Designing a nanobody against the antitoxin RelB

How does a binder grip a surface where oily side chains sit among charged ones, beside a strand whose backbone offers hydrogen bonds? That is the problem posed by this site on the addiction module antitoxin RelB from the Patescibacteria group. Every structure and binding effect described here is predicted by computation, not measured.

The target sequence: MEIFLSLGADRQLKKLPAVMYKLILTEIQKLEYSPYPLGAKKLESREGWRIRAGDYRILYTIDKNKKEVTILSVKHRKDAYRYQ

The starting nanobody, numbered sequentially along its chain: EVQLVESGGGVVQPGRSLRLSCAASGFTFMHYAMHWVRQAPGKGLEWIGNIQPLGTTNYNPSLKSLVTISRDDSTNTLYLQMNSLRAEDTAIYYCARDRAIFSSGSYNPESLAYWGKGTLVTVSS

Here is the predicted structure of the unmutated complex.
Amino acid sequence: MEIFLSLGADRQLKKLPAVMYKLILTEIQKLEYSPYPLGAKKLESREGWRIRAGDYRILYTIDKNKKEVTILSVKHRKDAYRYQ
Amino acid sequence: EVQLVESGGGVVQPGRSLRLSCAASGFTFMHYAMHWVRQAPGKGLEWIGNIQPLGTTNYNPSLKSLVTISRDDSTNTLYLQMNSLRAEDTAIYYCARDRAIFSSGSYNPESLAYWGKGTLVTVSS
Repeated sequence: MEIFLSLGADRQLKKLPAVMYKLILTEIQKLEYSPYPLGAKKLESREGWRIRAGDYRILYTIDKNKKEVTILSVKHRKDAYRYQ
Repeated sequence: EVQLVESGGGVVQPGRSLRLSCAASGFTFMHYAMHWVRQAPGKGLEWIGNIQPLGTTNYNPSLKSLVTISRDDSTNTLYLQMNSLRAEDTAIYYCARDRAIFSSGSYNPESLAYWGKGTLVTVSS
């Protein structure tokens, strides 16, 4: 799977403290091999999936035909569902 | 617009070292894997290596002992250090960005989406 960033996810990643950035990138990188990891949850009211990285939630979509994952957002859990 | 500009090429003597630079703009440099690729006269593209977000490097096994790739995310600059240069290292050297944020392992240069104009290195006595 190839992994892409939305413009929104790109901006959210820029704002992270360095320790959280590394944690989140490590979890995102796992989607390259396994786009449905243990603990991934399908979103109920919109297209996509969610995984956790510490207190952060990573929302993404999968295009199986193109073998592509797009990271939609990276937010602290208190803010994670604002755009769902 | 994604822009990549290589510099530091020129004529160098065999056995010398050379450091190439690639200035990046138009995207968030620190989020993407970055690649070096070269093309010798009359030859196809040869992938040299890459450096991922967070600094992990991967090299073409045939070049691994001769090159070092580094990045400076504070200045949006990619580097290629080449040591013990030989005549066969004469080539145009390209900086390239992956479409994807990660690129683990060896890469087919033809799949890279964004390229610089290249810088010529000539190794000649």

At the start, the binder's CDR1 loop meets helical target residues including D10, K14 and Y21, while CDR2 reaches the target's K22, L25 and Q29. CDR3 follows the target strand from E2 to L5 and also touches the helix around I28. Each variant is made from, and compared with, the best design so far, called the parent.

Binder S104, in CDR3, only grazes target E32 and Y33. What happens to affinity when S104G is introduced? Predicted affinity rises, and this variant becomes the parent. The glycine backbone hydrogen-bonds to target E32. Binder I101 gains contact with target F4 and L25, and binder F102 with E32, although binder T28 loses its hydrogen bond to target D10. Removing the serine may let the loop settle closer.

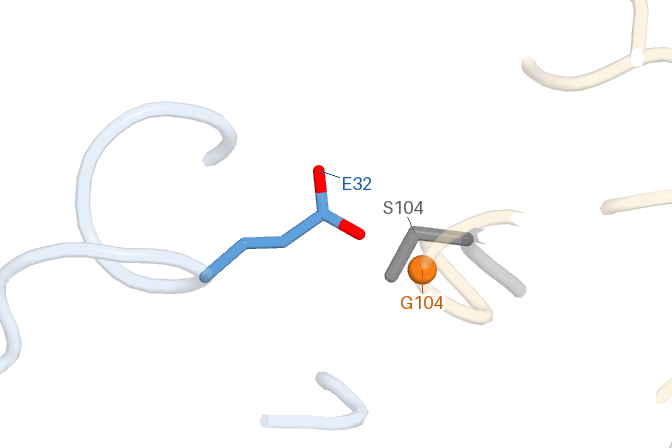
S104G near target E32, with the old binder laid onto the new pose, the old side chain in gray, the new residue in orange and the target's residue in blue. Dashes in these pictures mark polar contacts in a single prediction; the description keeps to bonds found in a majority of the models.

What is the call on G104H, which replaces that backbone-bonded glycine: keep, cut or indifferent? Cut; predicted binding worsens. Histidine touches and hydrogen-bonds to target E32 and Y33, but binder I101 loses target F4 and L25. The new polar contacts may come at the expense of more useful nonpolar ones.

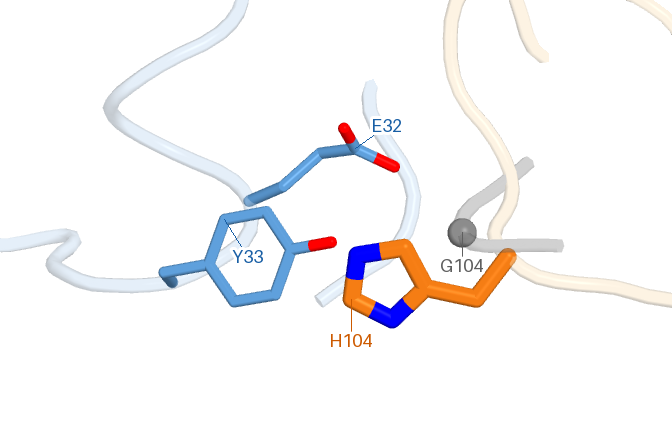
G104H beside target E32 and Y33.

Binder F102 rests against target I3, L25, I28, Q29 and E32, and its backbone bonds to that of I3. Say we engineer in F102V: gain, loss or no real change? A predicted loss. Valine keeps the backbone bond but gives up L25 and I28, and binder G104 loses its bond to E32. Valine is probably too short to reach those oily helix residues.

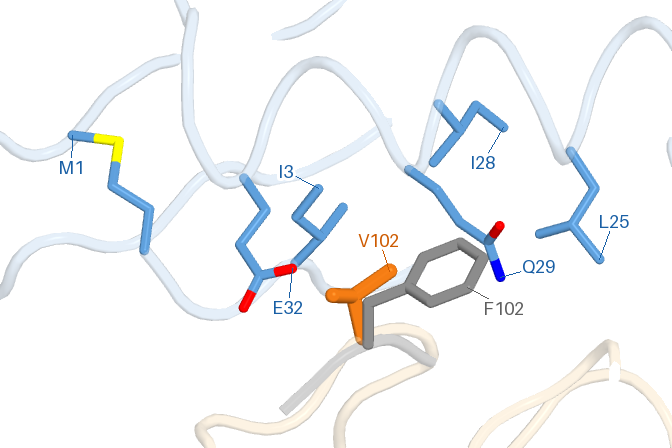
F102V among target I3, L25, I28, Q29 and E32.

In CDR1, binder M30 lies against target Y21 and hydrogen-bonds to it through the backbone. What does M30I do to affinity? Computed affinity rises, and the edit is carried forward. Isoleucine keeps both interactions, while some contacts elsewhere lapse, including binder H31 with target K14 and binder Y32 with target D10. The contacts do not explain the improvement.

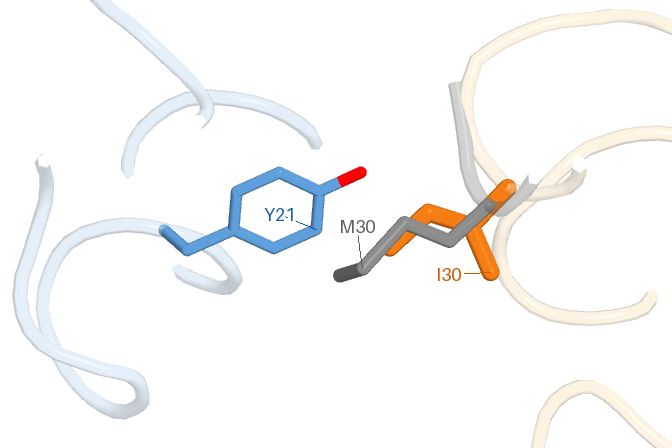
M30I beside target Y21.

Binder S111, in CDR3, hydrogen-bonds to target E2. Is S111D one to keep, cut or shrug at? Cut; predicted binding is far worse. Aspartate finds no stable partner on the target, and binder F102 loses target E32, though a few contacts form elsewhere. The likely cause is that a hydrogen-bond donor has become a negative charge facing another negative charge.

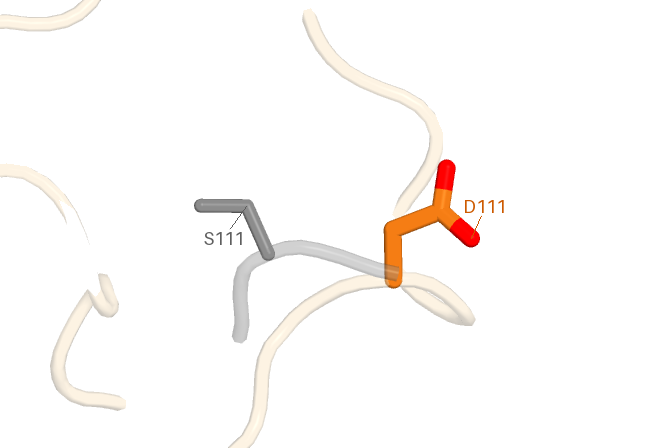
S111D, with the old binder laid onto the new pose and no target residue near enough to draw.

Binder A100, in CDR3, touches F4 on the target strand. Would A100F bring a gain, a loss or no real change? A large predicted loss. The ring reaches target E2, I3, F4 and E68, and binder R99 gains a salt bridge to E68. However, R99 loses target F4 and binder F102 loses target E32. The added bulk seems to shift its neighbours, so more contact need not mean a better fit.

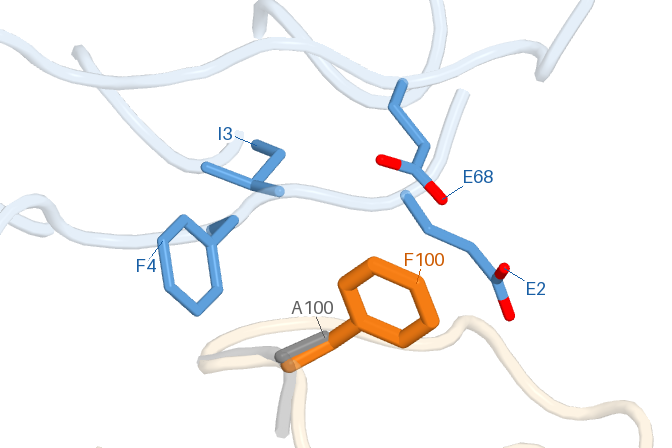
A100F with target E2, I3, F4 and E68.

How does affinity respond to A100G, which removes the same alanine's methyl group from beside target F4? It is predicted to rise, and this variant is the new parent. Glycine only brushes the strand. Binder T28 regains its bond to target D10, while binder H31 regains target K14 and shifts its D10 hydrogen bond to that residue's backbone. The bonds from binder F102 to target I3 and binder S111 to target E2 are lost. A small, flexible residue here may let CDR1 seat better.

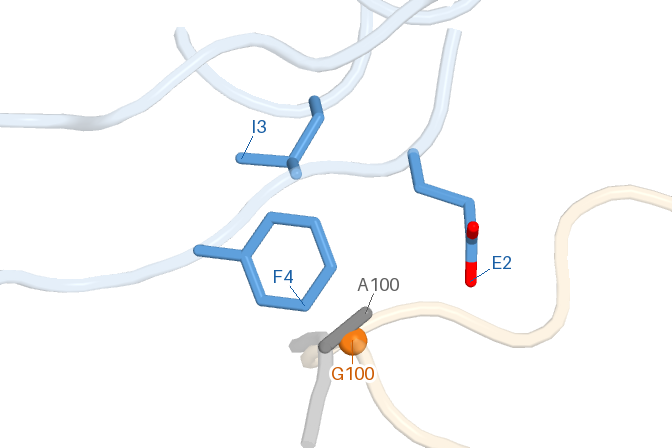
A100G with target E2, I3 and F4.

Binder G105 has no lasting contact with the target. Keep, cut or indifferent on G105S? Cut; modelled binding worsens. Serine makes no lasting contact either, so the contacts offer no explanation. The loop may need a backbone shape that comes more easily to glycine.

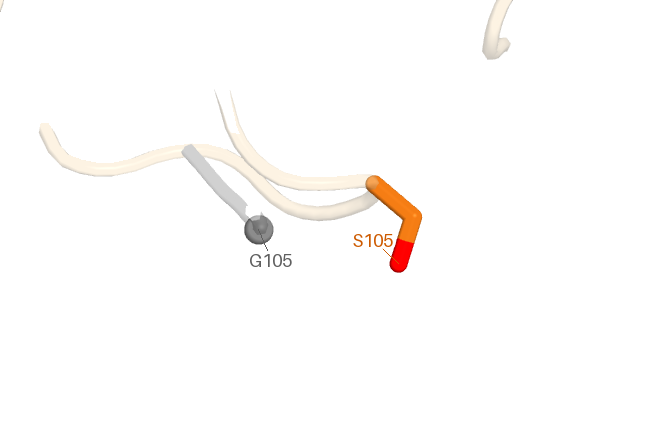
G105S, with no target residue near enough to draw.

Binder F102 still spans target I3, L25, I28, Q29 and E32. Suppose we make F102L: gain, loss or little change? A large loss in predicted binding. Leucine retains only Q29, and in CDR1, I30 loses its packing against target Y21 and H31 against target K14. Together with the valine result, this suggests that the spot needs the reach and flat face of a ring as well as oiliness.

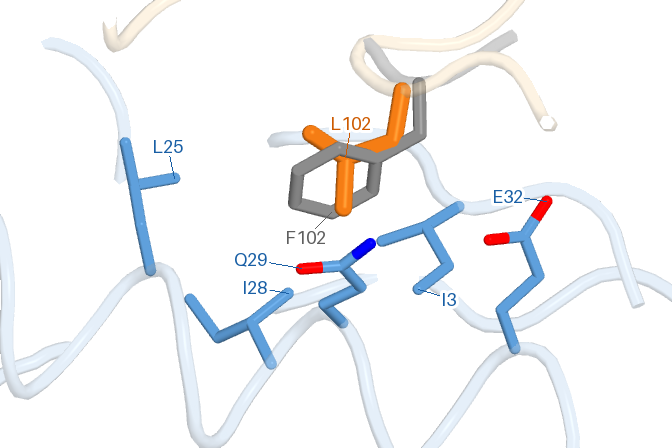
F102L among target I3, L25, I28, Q29 and E32.

Binder I101 pairs its backbone with target I3 and nestles against I3 and L5. What happens to affinity with I101T? Predicted affinity falls sharply. The backbone bond survives, but the packing against both residues disappears, and binder H31 loses contact with target K14 and its bond to Y21. Threonine is branched like isoleucine but probably too small and polar for this patch.

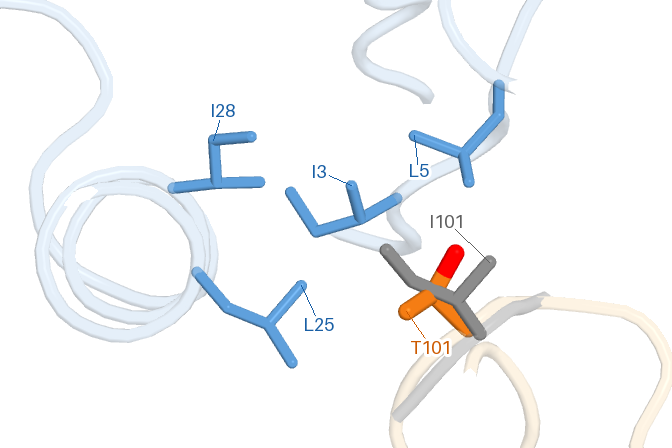
I101T with target I3, L5, L25 and I28.

Binder Y32, in CDR1, makes only glancing contact with target D10. What is the call on Y32K? Cut; computed binding is much worse. Despite its opposite charge, lysine forms no steady pair with D10. Binder T28 and H31 rearrange around D10, H31 loses target K14, and binder F102 loses target E32. The tyrosine may support the binder's own loops, a role that target contacts would not reveal.

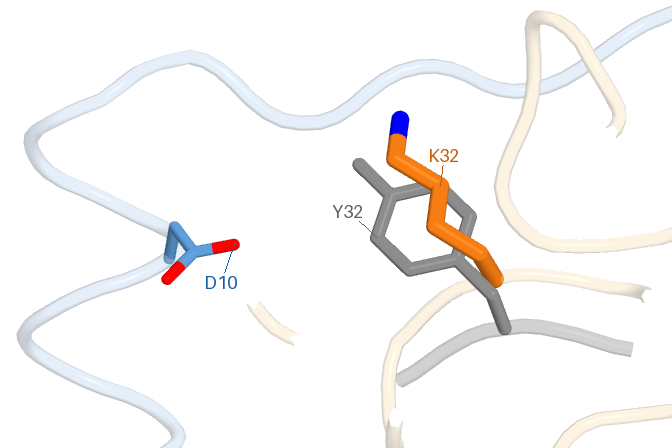
Y32K near target D10.

In the present parent, binder G104 only skims target E32. Say we put in G104K: gain, loss or no real change? No real change is predicted, and the parent keeps glycine. Lysine makes no steady target contact and disturbs no others. The position can evidently hold a long side chain, perhaps because this one stays clear of the target, whereas histidine engaged it.

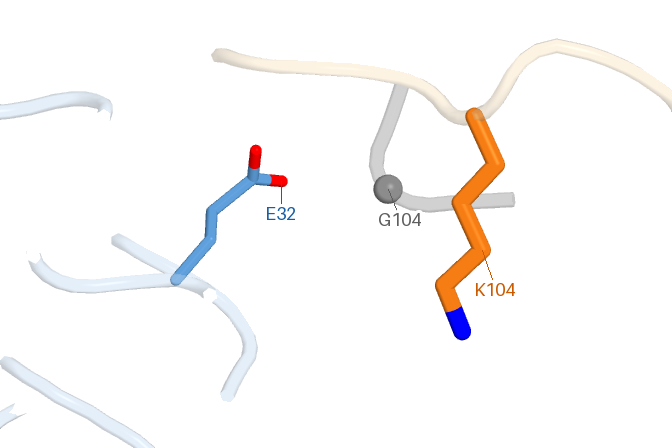
G104K near target E32.

Binder G100 lightly touches target E2, I3 and F4. Where does affinity go with G100Y? Steeply down, by prediction. Tyrosine presses against those residues and target E68, to which it also hydrogen-bonds. Meanwhile binder H31 loses its bonds to target Y21 and the D10 backbone, and binder L54 loses Y21. As with phenylalanine, a ring here appears to push other parts of the interface out of place.

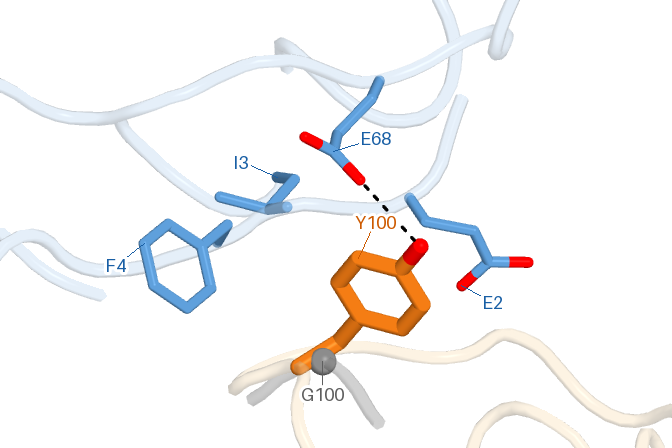
G100Y with target E2, I3, F4 and E68.

Should we keep, cut or be indifferent to I101W, which enlarges the binder residue lying against target I3 and L5? Cut; predicted binding worsens greatly. Tryptophan preserves the backbone bond and extends to target L13, L25 and I28. Yet binder H31 loses its bond to the target's D10 backbone, binder L54 loses target Y21, and binder F102 loses target E32. The large ring probably overfills the space between strand and helices.

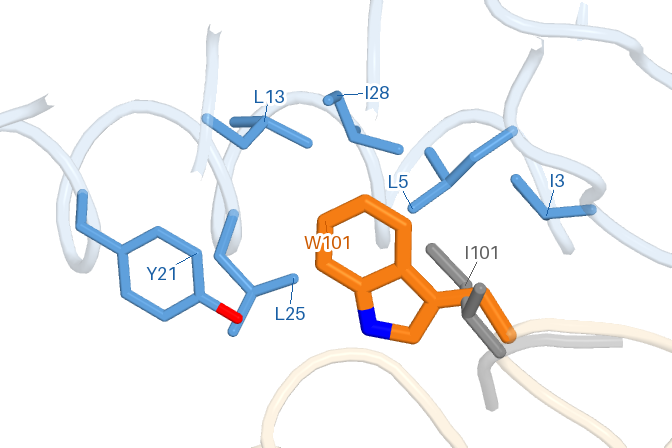
I101W among target I3, L5, L13, Y21, L25 and I28.

Say G100P replaces the binder glycine that brushes the target strand. Gain, loss or no real change? A large computed loss. Proline touches target L5, and binder I101 picks up target L25 and Q29 but loses its backbone pairing with I3. Binder R99 loses target F4 and its salt bridge to E68. Proline's constrained backbone likely pulls the loop out of line with the strand.

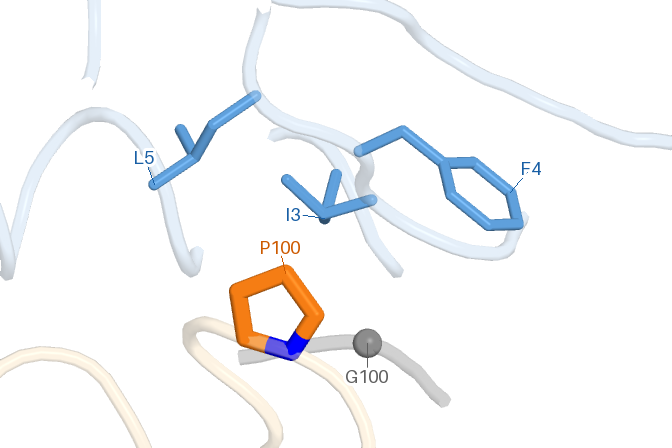
G100P with target I3, F4 and L5, the old binder laid onto the new pose.

Binder I30 leans on target Y21 and bonds to it through the backbone. What happens to affinity when I30F is introduced? Predicted affinity holds about steady, so the parent keeps isoleucine. Phenylalanine retains both interactions and also reaches target K14. There seems to be room for a ring, but little to gain from it.

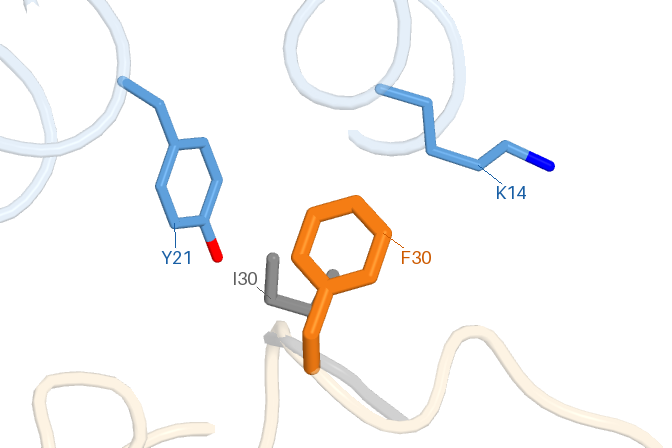
I30F beside target K14 and Y21.

Which design comes out best overall? It is M30I+A100G+S104G, which is predicted to bind far better than the start and has a confidently modelled interface.

Its sequence: EVQLVESGGGVVQPGRSLRLSCAASGFTFIHYAMHWVRQAPGKGLEWIGNIQPLGTTNYNPSLKSLVTISRDDSTNTLYLQMNSLRAEDTAIYYCARDRGIFSGGSYNPESLAYWGKGTLVTVSS

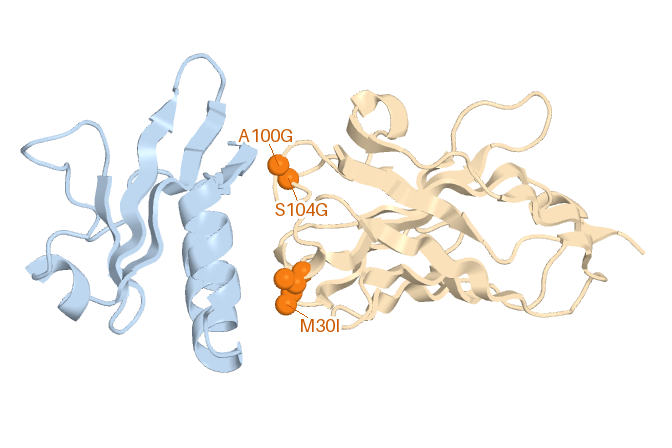
The whole final complex, with the target in pale blue, the binder in pale orange and the residues changed by M30I+A100G+S104G as orange spheres.

What, then, does this target want from a binder? The predictions favor a CDR3 that pairs its backbone with target I3 and presents closely fitted nonpolar side chains. That means isoleucine at binder position 101, against target I3 and L5, and phenylalanine at 102, reaching target L25 and I28. Glycine is favored on either side, at 100 and 105, while 104 takes glycine or lysine about equally well.

Around that core, the predictions favor isoleucine or phenylalanine at binder position 30 against target Y21, and keeping binder Y32 and S111. In the final model, binder T28 and H31 hydrogen-bond to target D10, binder P53 and L54 cover target L25, and binder R99 forms salt bridges with target E2 and E68, though no variant tests these positions.

The predictions argue against aromatic rings or proline at binder position 100, a polar or oversized residue at 101, smaller aliphatic residues at 102, histidine at 104, and a negative charge at 111 near target E2. Extra contacts at one position are no help in these models when they unseat the rest of the interface.